Antibody Fv designs against a dinoflagellate Ssb-like OB fold protein

This site asks a binder to satisfy charged and nonpolar groups side by side. Strands present arginines near valine, threonine and proline, a short helix offers lysine beside leucine, and the surrounding loops add polar and acidic side chains. The target is a single-stranded DNA binding protein Ssb-like OB fold domain-containing protein from Dinophyceae.

Target sequence: MASQSSTFVKVASIRPDSVHVNAIVKVLSCEAKLQCFVEGGDLSNASRFSRLVVGDETGTVMLQIGIQHHKLCDPGATVVLRGAHVETFCGQIRLGLGRWGRLTPVEDAAFVPNTSNDISAVDYALVAT

Starting Fv: VH: EVQLQQSGAELVKPGASVKLSCTASGFDVTDYYIHWVKQRPEKGLEWIGRIYSLLGTIKYDPKFQDKATITADTSSNTAYLQLSSLTSEDTAVYYCAGSEELHLEYWGQGTTLTVSS VL: DIQMTQSPASLSASVGETVTITCRASGNIDGYLAWYQQKQGKSPQLLVYNADFLADGVPSRFSGSGSGTQYSLKINSLQPEDFGSYYCQHSYTYPWTFGGGTKLEIK

Structure prediction before any mutation:
């Protein structure tokens, strides 16, 4: 069994090639969304999800979670994110849970999110070439 | 696979203390909240409290705040429930349960505590 | 503290019947509600979370519903393995509290 380090990172250190992201973040916003699958294109099977902006004292990032987790996304909440993956949408990064990612609500943390550094606003698609 | 193994049945005298254990396997105890739940036949299920050992945070139902002490030892991957000043009202089955979110997904097998002279 | 009032306290039904168990919260719990099944001599098992999402492996004959202060668990077409005790539980605020339970017995 691999030693799955509980190494926690800060939002500003997340990059397009990051894997198994663990972070403690606050929810800044949460919005219910409907997304159809680009490949297969069946809107009747479209995933309902919540789009969050989450952050810590180093920056903010977009996070998408399945609707079954919708009780965890109230603005102002603090959550522990474990095993999240990075995905690219229109050249910009966002986090998702996938089948291995977990989200756990916790009591408020003392830090104040840094809204001046939105790492989801960076366009990596043109820079990575 | 997440499993919670609880310590064996206890028979103790009134006025004593007891420390019940709940050992996690298949995961680190820091990955989950560990809750404690009391069950007496005519009282149903009562939530005692919980610990989140990653951050060291603990919450109790006020009814149990002077009765129960919840701790964890991350090196042994074990959570504990200590009950003090035992009376016959403490005779019950005690469960530990694990949660990632806002519900109790994983349950231990329960520990029967009997308080008797 | 939010108190959960569960009804009925006991219920007798035959295999193949449909039953409904209800929980009322003393204040709004906004869908932060779970349902558990406990068979005799066993630990509770999660059936439903967030009011209406089935836990993994739970048969589709179970369904949860409700909002605000009123919630229900419905069991369609009862099977022999469904008899036991059922508990609701809110997680809206601490302390978390359980309903008083419903004992479902074979008629």
């Amino acid at each position: 069994m691999a030693s799955q380090s509980s190494t926690f990172v800060k939002v500003a250190s997340i990059r397009p090639d990051s894997v198994h992201v663990n972070a403690i973040v606050k929810v800044l916003s949460c919005e219910a969304k409907l997304q159809c699958f680009v490949e297969g294109g069946d809107l009747s099977n479209a995933s309902r999800f919540s789009r969050l902006v989450v952050g810590d004292e180093t920056g903010t990032v977009m996070l998408q979670i399945g609707i079954q987790h919708h009780k965890l996304c109230d603005p102002g909440a603090t959550v522990v994110l474990r095993g999240a993956h990075v995905e690219t949408f229109c050249g910009q990064i966002r986090l998702g849970l996938g089948r291995w990612g977990r989200l756990t609500p916790v009591e408020d943390a003392a830090f104040v999110p840094n809204t001046s550094n939105d790492i989801s606003a960076v366009d990596y698609a043109l820079v990575a070439t | 696979e997440v499993q919670l193994q609880q310590s064996g049945a206890e028979l103790v005298k009134p006025g004593a203390s007891v420390k019940l254990s709940c050992t996690a396997s298949g995961f680190d105890v820091t990955d989950y909240y560990i809750h404690w739940v009391k069950q007496r036949p005519e009282k149903g299920l009562e939530w005692i409290g919980r610990i989140y050992s990653l951050l060291g945070t603990i919450k109790y139902d006020p009814k149990f705040q002077d009765k129960a002490t919840i701790t964890a030892d991350t090196s042994s991957n074990t959570a504990y429930l200590q009950l003090s000043s035992l009376t016959s009202e403490d005779t019950a089955v005690y469960y530990c349960a694990g949660s990632e979110e806002l519900h109790l997904e994983y349950w231990g097998q329960g520990t029967t505590l009997t308080v008797s002279s | 503290d939010i108190q959960m009032t569960q009804s009925p306290a006991s219920l007798s039904a035959s295999v193949g019947e449909t039953v409904t168990i209800t929980c009322r919260a003393s204040g709004n719990i906004d869908g932060y509600l779970a349902w558990y099944q406990q068979k005799q001599g066993k630990s509770p098992q999660l059936l439903v979370y967030n009011a209406d999402f089935l836990a993994d492996g739970v048969p589709s004959r179970f369904s949860g519903s409700g909002s605000g202060t009123q919630y229900s668990l419905k069991i369609n077409s009862l099977q022999p393995e469904d008899f036991g005790s059922y508990y609701c539980q809110h997680s809206y605020t601490y302390p978390w509290t359980f309903g008083g339970g419903t004992k479902l017995e074979i008629k």

All structures and effects described here are unverified predictions from a structural model, not measurements. Binder residues carry H: or L: for the heavy or light chain and are numbered sequentially along each chain, while target residues have no prefix. Each design is made from, and compared with, the baseline, the best design so far.

Design 1. H:D31W replaces a CDR-H1 salt bridge partner of R82, and L:Y32D replaces a CDR-L1 tyrosine that contacts K71 and hydrogen bonds to its backbone and to D74. The predicted change in binding is an increase, and both mutations enter the baseline. H:W31 lies against Q4, R82 and R102, while L:D32 and L:D30 both form salt bridges with K71. Broader packing and better charge pairing probably outweigh the lost contacts, which include H:K59 with E107 and H:L102 with P105.

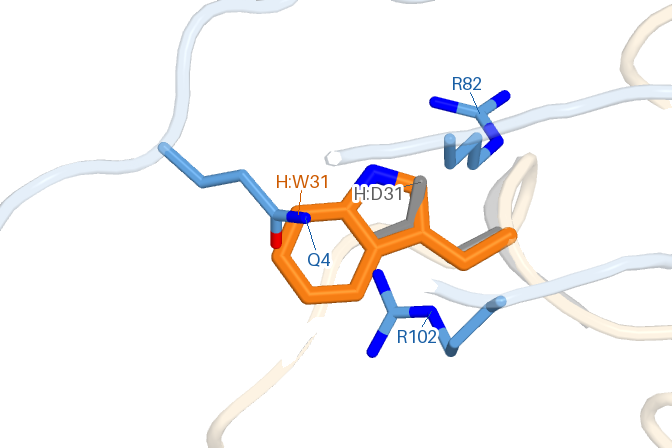
H:D31W with Q4, R82 and R102, showing the old side chain in gray, the new one in orange and target residues in blue. These views use one predicted model apiece and draw its polar contacts as dashes; only those that persist from model to model count as bonds in the text.

Design 2. H:Y33D changes a CDR-H1 tyrosine that rests on T104 and hydrogen bonds to the P105 backbone. L:N50D changes a CDR-L2 asparagine that bonds to the Q68 backbone and touches K71. Incorporating them is predicted to reduce affinity sharply. The model cannot place the binder reliably. Aspartate carboxylates cannot donate hydrogen bonds to backbone carbonyls, so either mutation could be responsible.

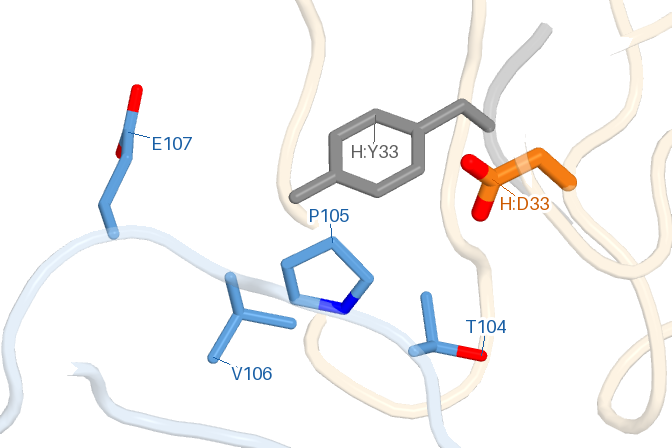
H:Y33D beside T104, P105, V106 and E107.

Design 3. H:Y33R replaces the same tyrosine at T104 and P105, and L:D32N neutralizes a salt bridge partner of K71. The sequence containing them binds far more loosely in the model. No dependable pose emerges. A flexible cation may substitute poorly for the ring, and asparagine gives up the ion pair.

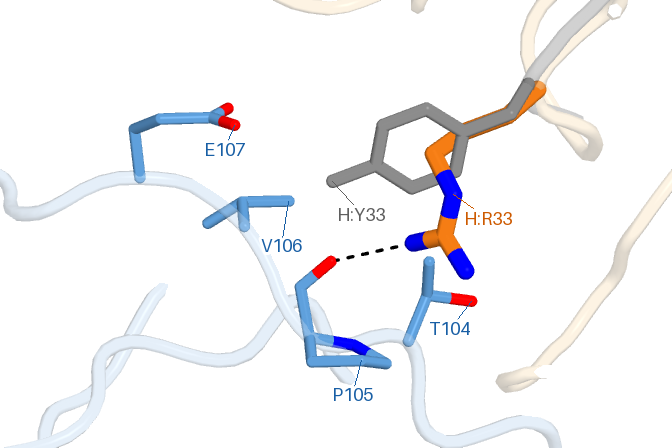
H:Y33R near target residues T104 through E107.

Design 4. In CDR-H2, H:R50I removes a salt bridge to E107, and H:L55K replaces a leucine resting on V106. The computed binding verdict is strongly unfavorable. The binder's position becomes uncertain. Losing an ion pair while putting a charge against valine plausibly mismatches both spots.

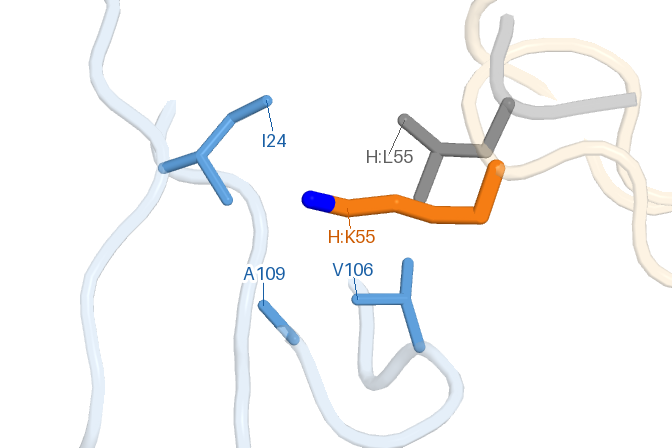
H:L55K, laid onto the earlier design's pose, with I24, V106 and A109.

Design 5. H:W31F shrinks the ring lying against Q4, R82 and R102. H:E100F replaces a CDR-H3 glutamate that contacts and forms a salt bridge with R102, and whose backbone bonds to T104. Following these mutations, the binder is expected to hold the target more tightly, and this becomes the baseline. H:F31 retains Q4 and R82, while H:F100 lies against R102 and keeps the backbone bond. An aromatic face can pair well with arginine at less desolvation cost than a carboxylate, which may explain the gain.

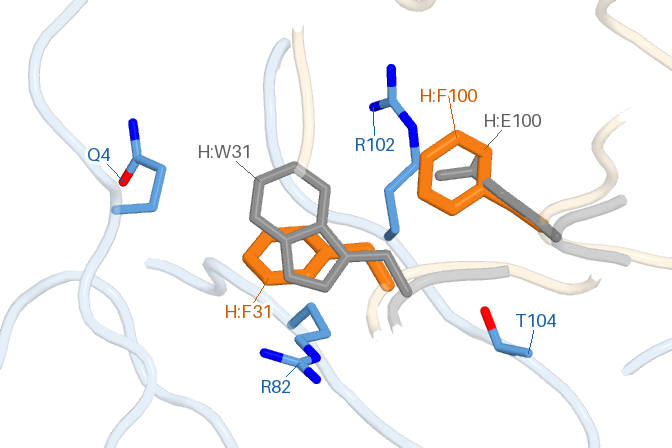
H:E100F and H:W31F with Q4, R82, R102 and T104.

Design 6. H:T30W replaces a CDR-H1 threonine that hydrogen bonds to R82 through backbone and side chain. L:F53L replaces a CDR-L2 ring spanning I67, Q68 and H70. Predicted binding decreases. H:W30 only grazes S6, and L:L53 reaches Q68 alone. H:F31 trades Q4 for F8, and L:N50 loses its bond to Q68. Lost hydrogen bonds and reduced coverage probably both contribute.

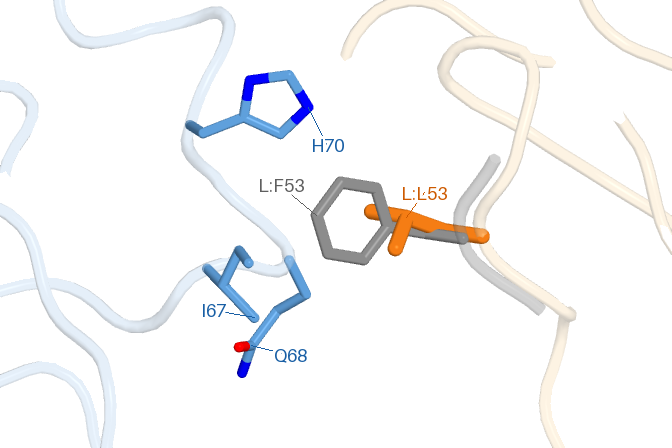
L:F53L beside I67, Q68 and H70.

Design 7. H:Y33R again replaces the tyrosine at T104 and P105, now with H:E101D, which shortens a CDR-H3 glutamate that hydrogen bonds to H69 and leans on H69 and L72. Incorporating these should greatly reduce affinity, the model predicts. No trustworthy pose results. Two large losses now share H:Y33R, casting suspicion on it, although aspartate may also fall short of H69.

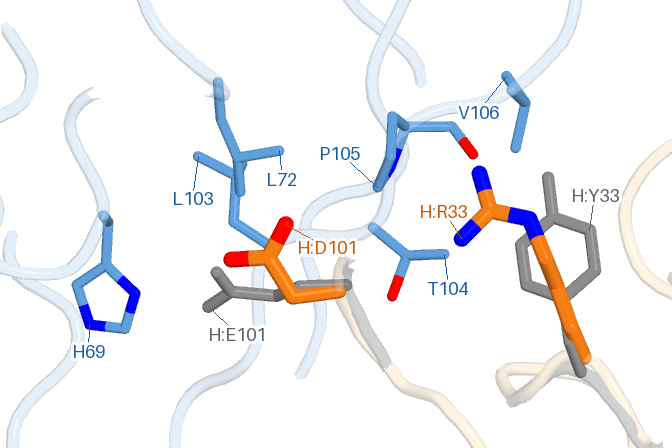
H:E101D and H:Y33R, laid onto the earlier design's pose, with H69, L72 and L103 through V106.

Design 8. H:F31Y adds a hydroxyl to the ring against Q4 and R82, and H:Y33F removes the hydroxyl from the tyrosine at T104 and P105. This sequence is predicted to bind much more loosely. H:Y31 keeps both contacts and H:F33 still meets T104, but the P105 hydrogen bond disappears, as does the H:L102 contact with L72. The missing hydroxyl is the likelier cause, consistent with the other replacements of H:Y33, though it is not tested alone.

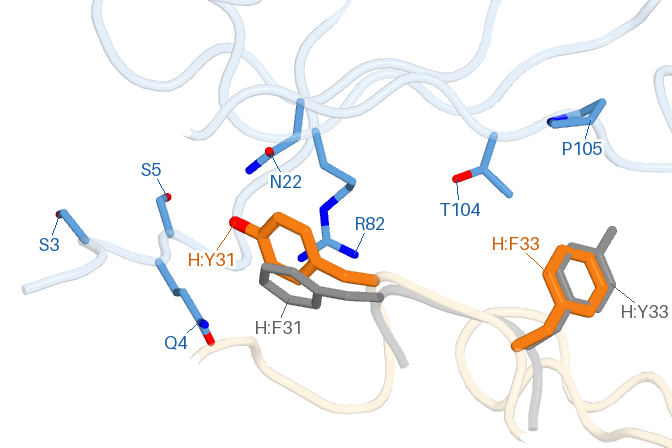
H:F31Y and H:Y33F with nearby residues including Q4, R82, T104 and P105.

Design 9. H:L54I reshapes a CDR-H2 leucine nestled against F8 and V80, and H:Y106D replaces a CDR-H3 tyrosine that only brushes R102. The modelled verdict is very unfavorable. H:I54 scarcely reaches F8, and H:D106 makes no lasting contact. H:T30 also loses a bond to R82, H:F31 leaves Q4, and H:L102 leaves L72. Branching near the backbone may fit this patch badly, or H:Y106 may help support its loop.

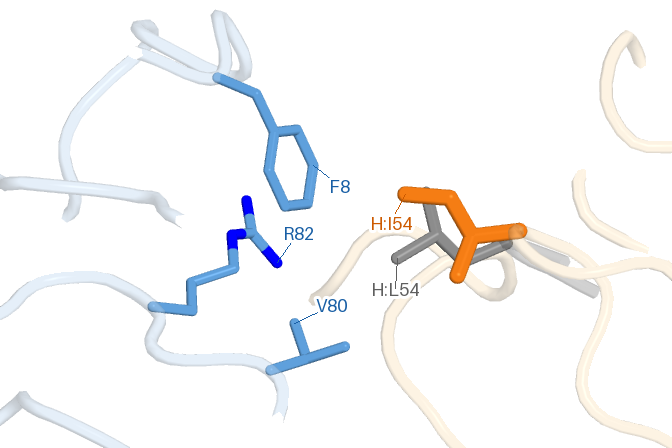
H:L54I beside F8, V80 and R82.

Design 10. H:T30I removes the hydroxyl from the threonine bonded to R82, and H:F100L replaces the ring against R102. With these mutations, the binder is expected to bind less tightly. H:I30 has no stable contact, whereas H:L100 keeps R102 and the backbone bond to T104. H:F31 gains F8, and H:E101 no longer leans on H69. As in design 6, losing the bonds to R82 is a plausible cost, and leucine may also suit arginine less than a ring does.

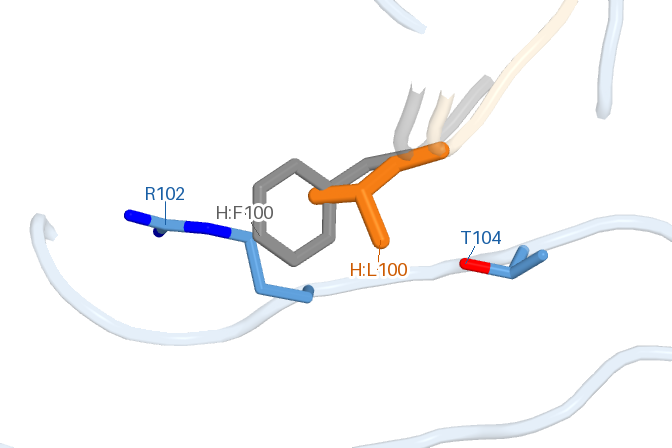
H:F100L with R102 and T104.

Design 11. H:F31W restores tryptophan where phenylalanine touches Q4 and R82, and H:L102Y enlarges a CDR-H3 leucine that touches only L72. Predicted binding increases, and both mutations join the baseline. H:W31 hydrogen bonds to Q4 and covers Q4, R82 and R102, while H:Y102 spans K71, L72 and P105. Both larger side chains seem to fill available surface. The return of tryptophan also hints that H:E100F drives the gain in design 5.

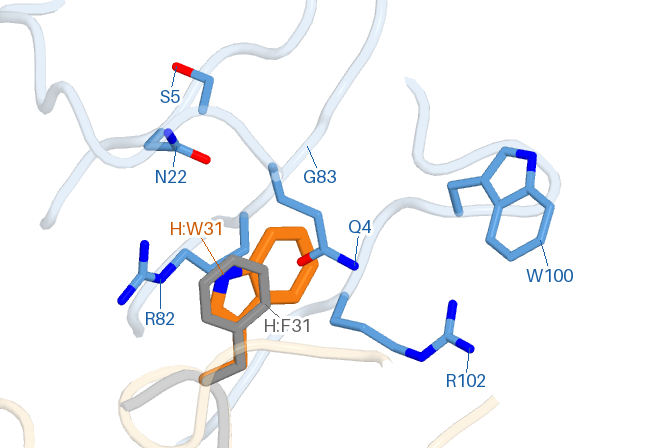
H:F31W among target residues including Q4, R82, W100 and R102.

Design 12. H:L54V shortens the leucine against F8 and V80, and H:E101R reverses the charge of the glutamate at H69 and L72. Incorporating the pair is predicted to cut affinity steeply. The model settles on no reliable arrangement. Valine shares isoleucine's early branching, and arginine cannot accept a hydrogen bond as glutamate does, so both are suspect.

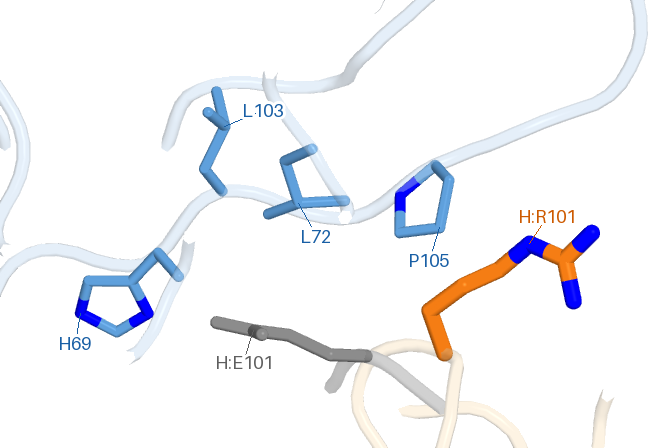
H:E101R, laid onto the earlier design's pose, with H69, L72, L103 and P105.

Design 13. H:Y102P replaces the ring across K71, L72 and P105, and L:N50Q lengthens the asparagine that bonds to the Q68 backbone and touches K71. The resulting sequence binds more loosely in the model. Both new residues lose K71 but keep their other contacts. H:F27 also parts from R102, and L:F53 from H70. Reduced packing around the helix probably contributes.

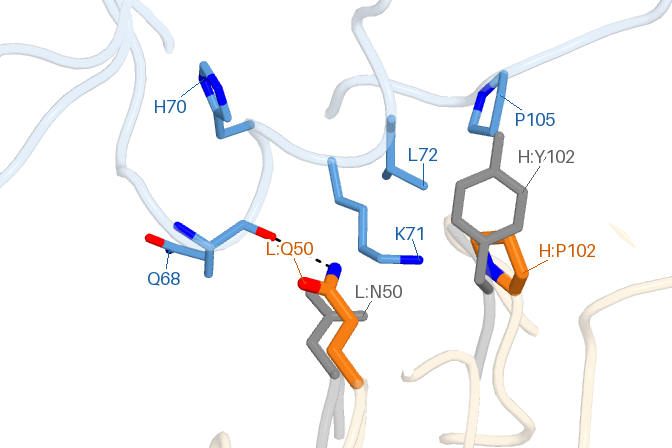
H:Y102P and L:N50Q with Q68, H70, K71, L72 and P105.

Design 14. H:Y52F removes the hydroxyl from a CDR-H2 tyrosine lying over V80, T104 and V106, and H:F100D puts an acid in place of the ring against R102. The computed verdict is unfavorable. H:F52 keeps all three contacts, and H:D100 adds a salt bridge to R102, but H:F27 loses R102 and H:T30 loses its backbone bond to R82. Together with design 5, this suggests that a ring serves here better than an ion pair, though H:Y52F may share the cost.

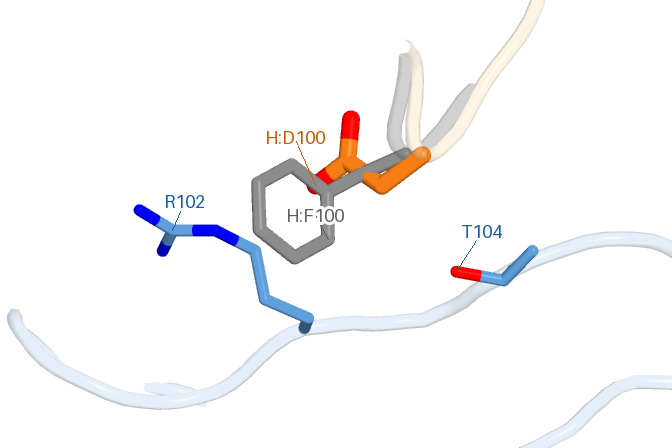
H:F100D beside R102 and T104.

Design 15. H:W31Q replaces the tryptophan engaging Q4, R82 and R102, and H:Y52V replaces the tyrosine over V80, T104 and V106. Following these mutations, the binder is expected to bind far less tightly. H:Q31 touches only R82, and H:V52 makes no persistent contact. The smaller side chains probably leave too much of the strand surface uncovered.

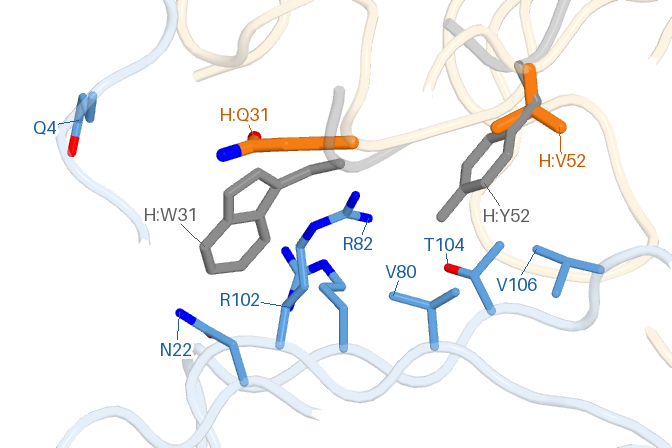
H:W31Q and H:Y52V with residues including Q4, V80, R82, R102, T104 and V106.

Design 16. H:F100G deletes the side chain against R102, and H:E101R again replaces the glutamate at H69 and L72. Predicted binding shows a large decrease. The pose is left unresolved. Glycine removes packing and may loosen CDR-H3, while arginine may be unwelcome on this already basic surface.

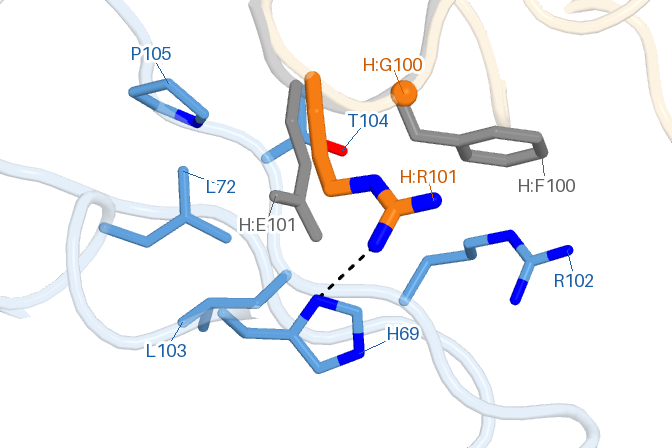
H:E101R and H:F100G with H69, L72 and R102 through P105.

The best overall is design 11, which differs from the start by H:D31W, H:E100F, H:L102Y and L:Y32D. It is predicted to bind far better than the starting Fv, and its interface is modelled with confidence.

Final Fv: VH: EVQLQQSGAELVKPGASVKLSCTASGFDVTWYYIHWVKQRPEKGLEWIGRIYSLLGTIKYDPKFQDKATITADTSSNTAYLQLSSLTSEDTAVYYCAGSFEYHLEYWGQGTTLTVSS VL: DIQMTQSPASLSASVGETVTITCRASGNIDGDLAWYQQKQGKSPQLLVYNADFLADGVPSRFSGSGSGTQYSLKINSLQPEDFGSYYCQHSYTYPWTFGGGTKLEIK

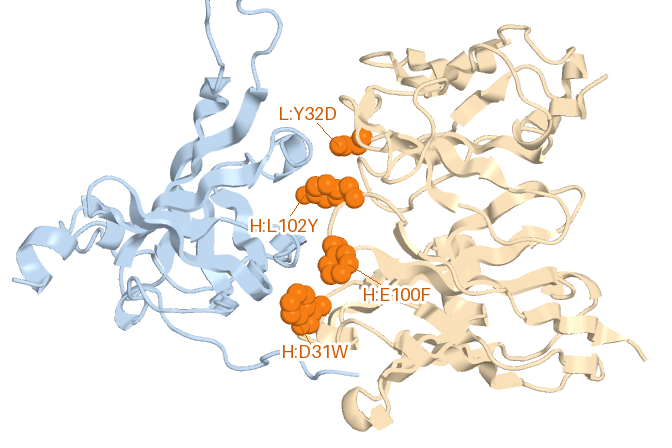
The whole final complex, with the target pale blue, the binder pale orange and side chains that differ from the start as orange spheres.

Because every design pairs two mutations, preferences at single positions are inferences. On the strands, the predictions favor aromatic cover for the arginines: tryptophan at H:31 across R82 and R102, and phenylalanine at H:100 against R102, with H:F27 alongside. They also favor keeping H:T30 bonded to R82, H:Y33 with its hydroxyl for the P105 backbone, and H:Y52, H:L54 and H:L55 over the largely nonpolar patch of F8, V80, T104 and V106.

Around the helix, the predictions favor aspartates at L:30 and L:32 for K71, glutamate at H:101 for H69, and a broad tyrosine at H:102 across K71, L72 and P105. L:N50 supplies a bond to the Q68 backbone, with the L:F53 ring beside it. The predictions argue against replacing H:Y33, putting isoleucine or valine at H:54, shortening or reversing the acid at H:101, and trading contact rings for small side chains. An acid placed opposite an arginine is not automatically a gain on this target.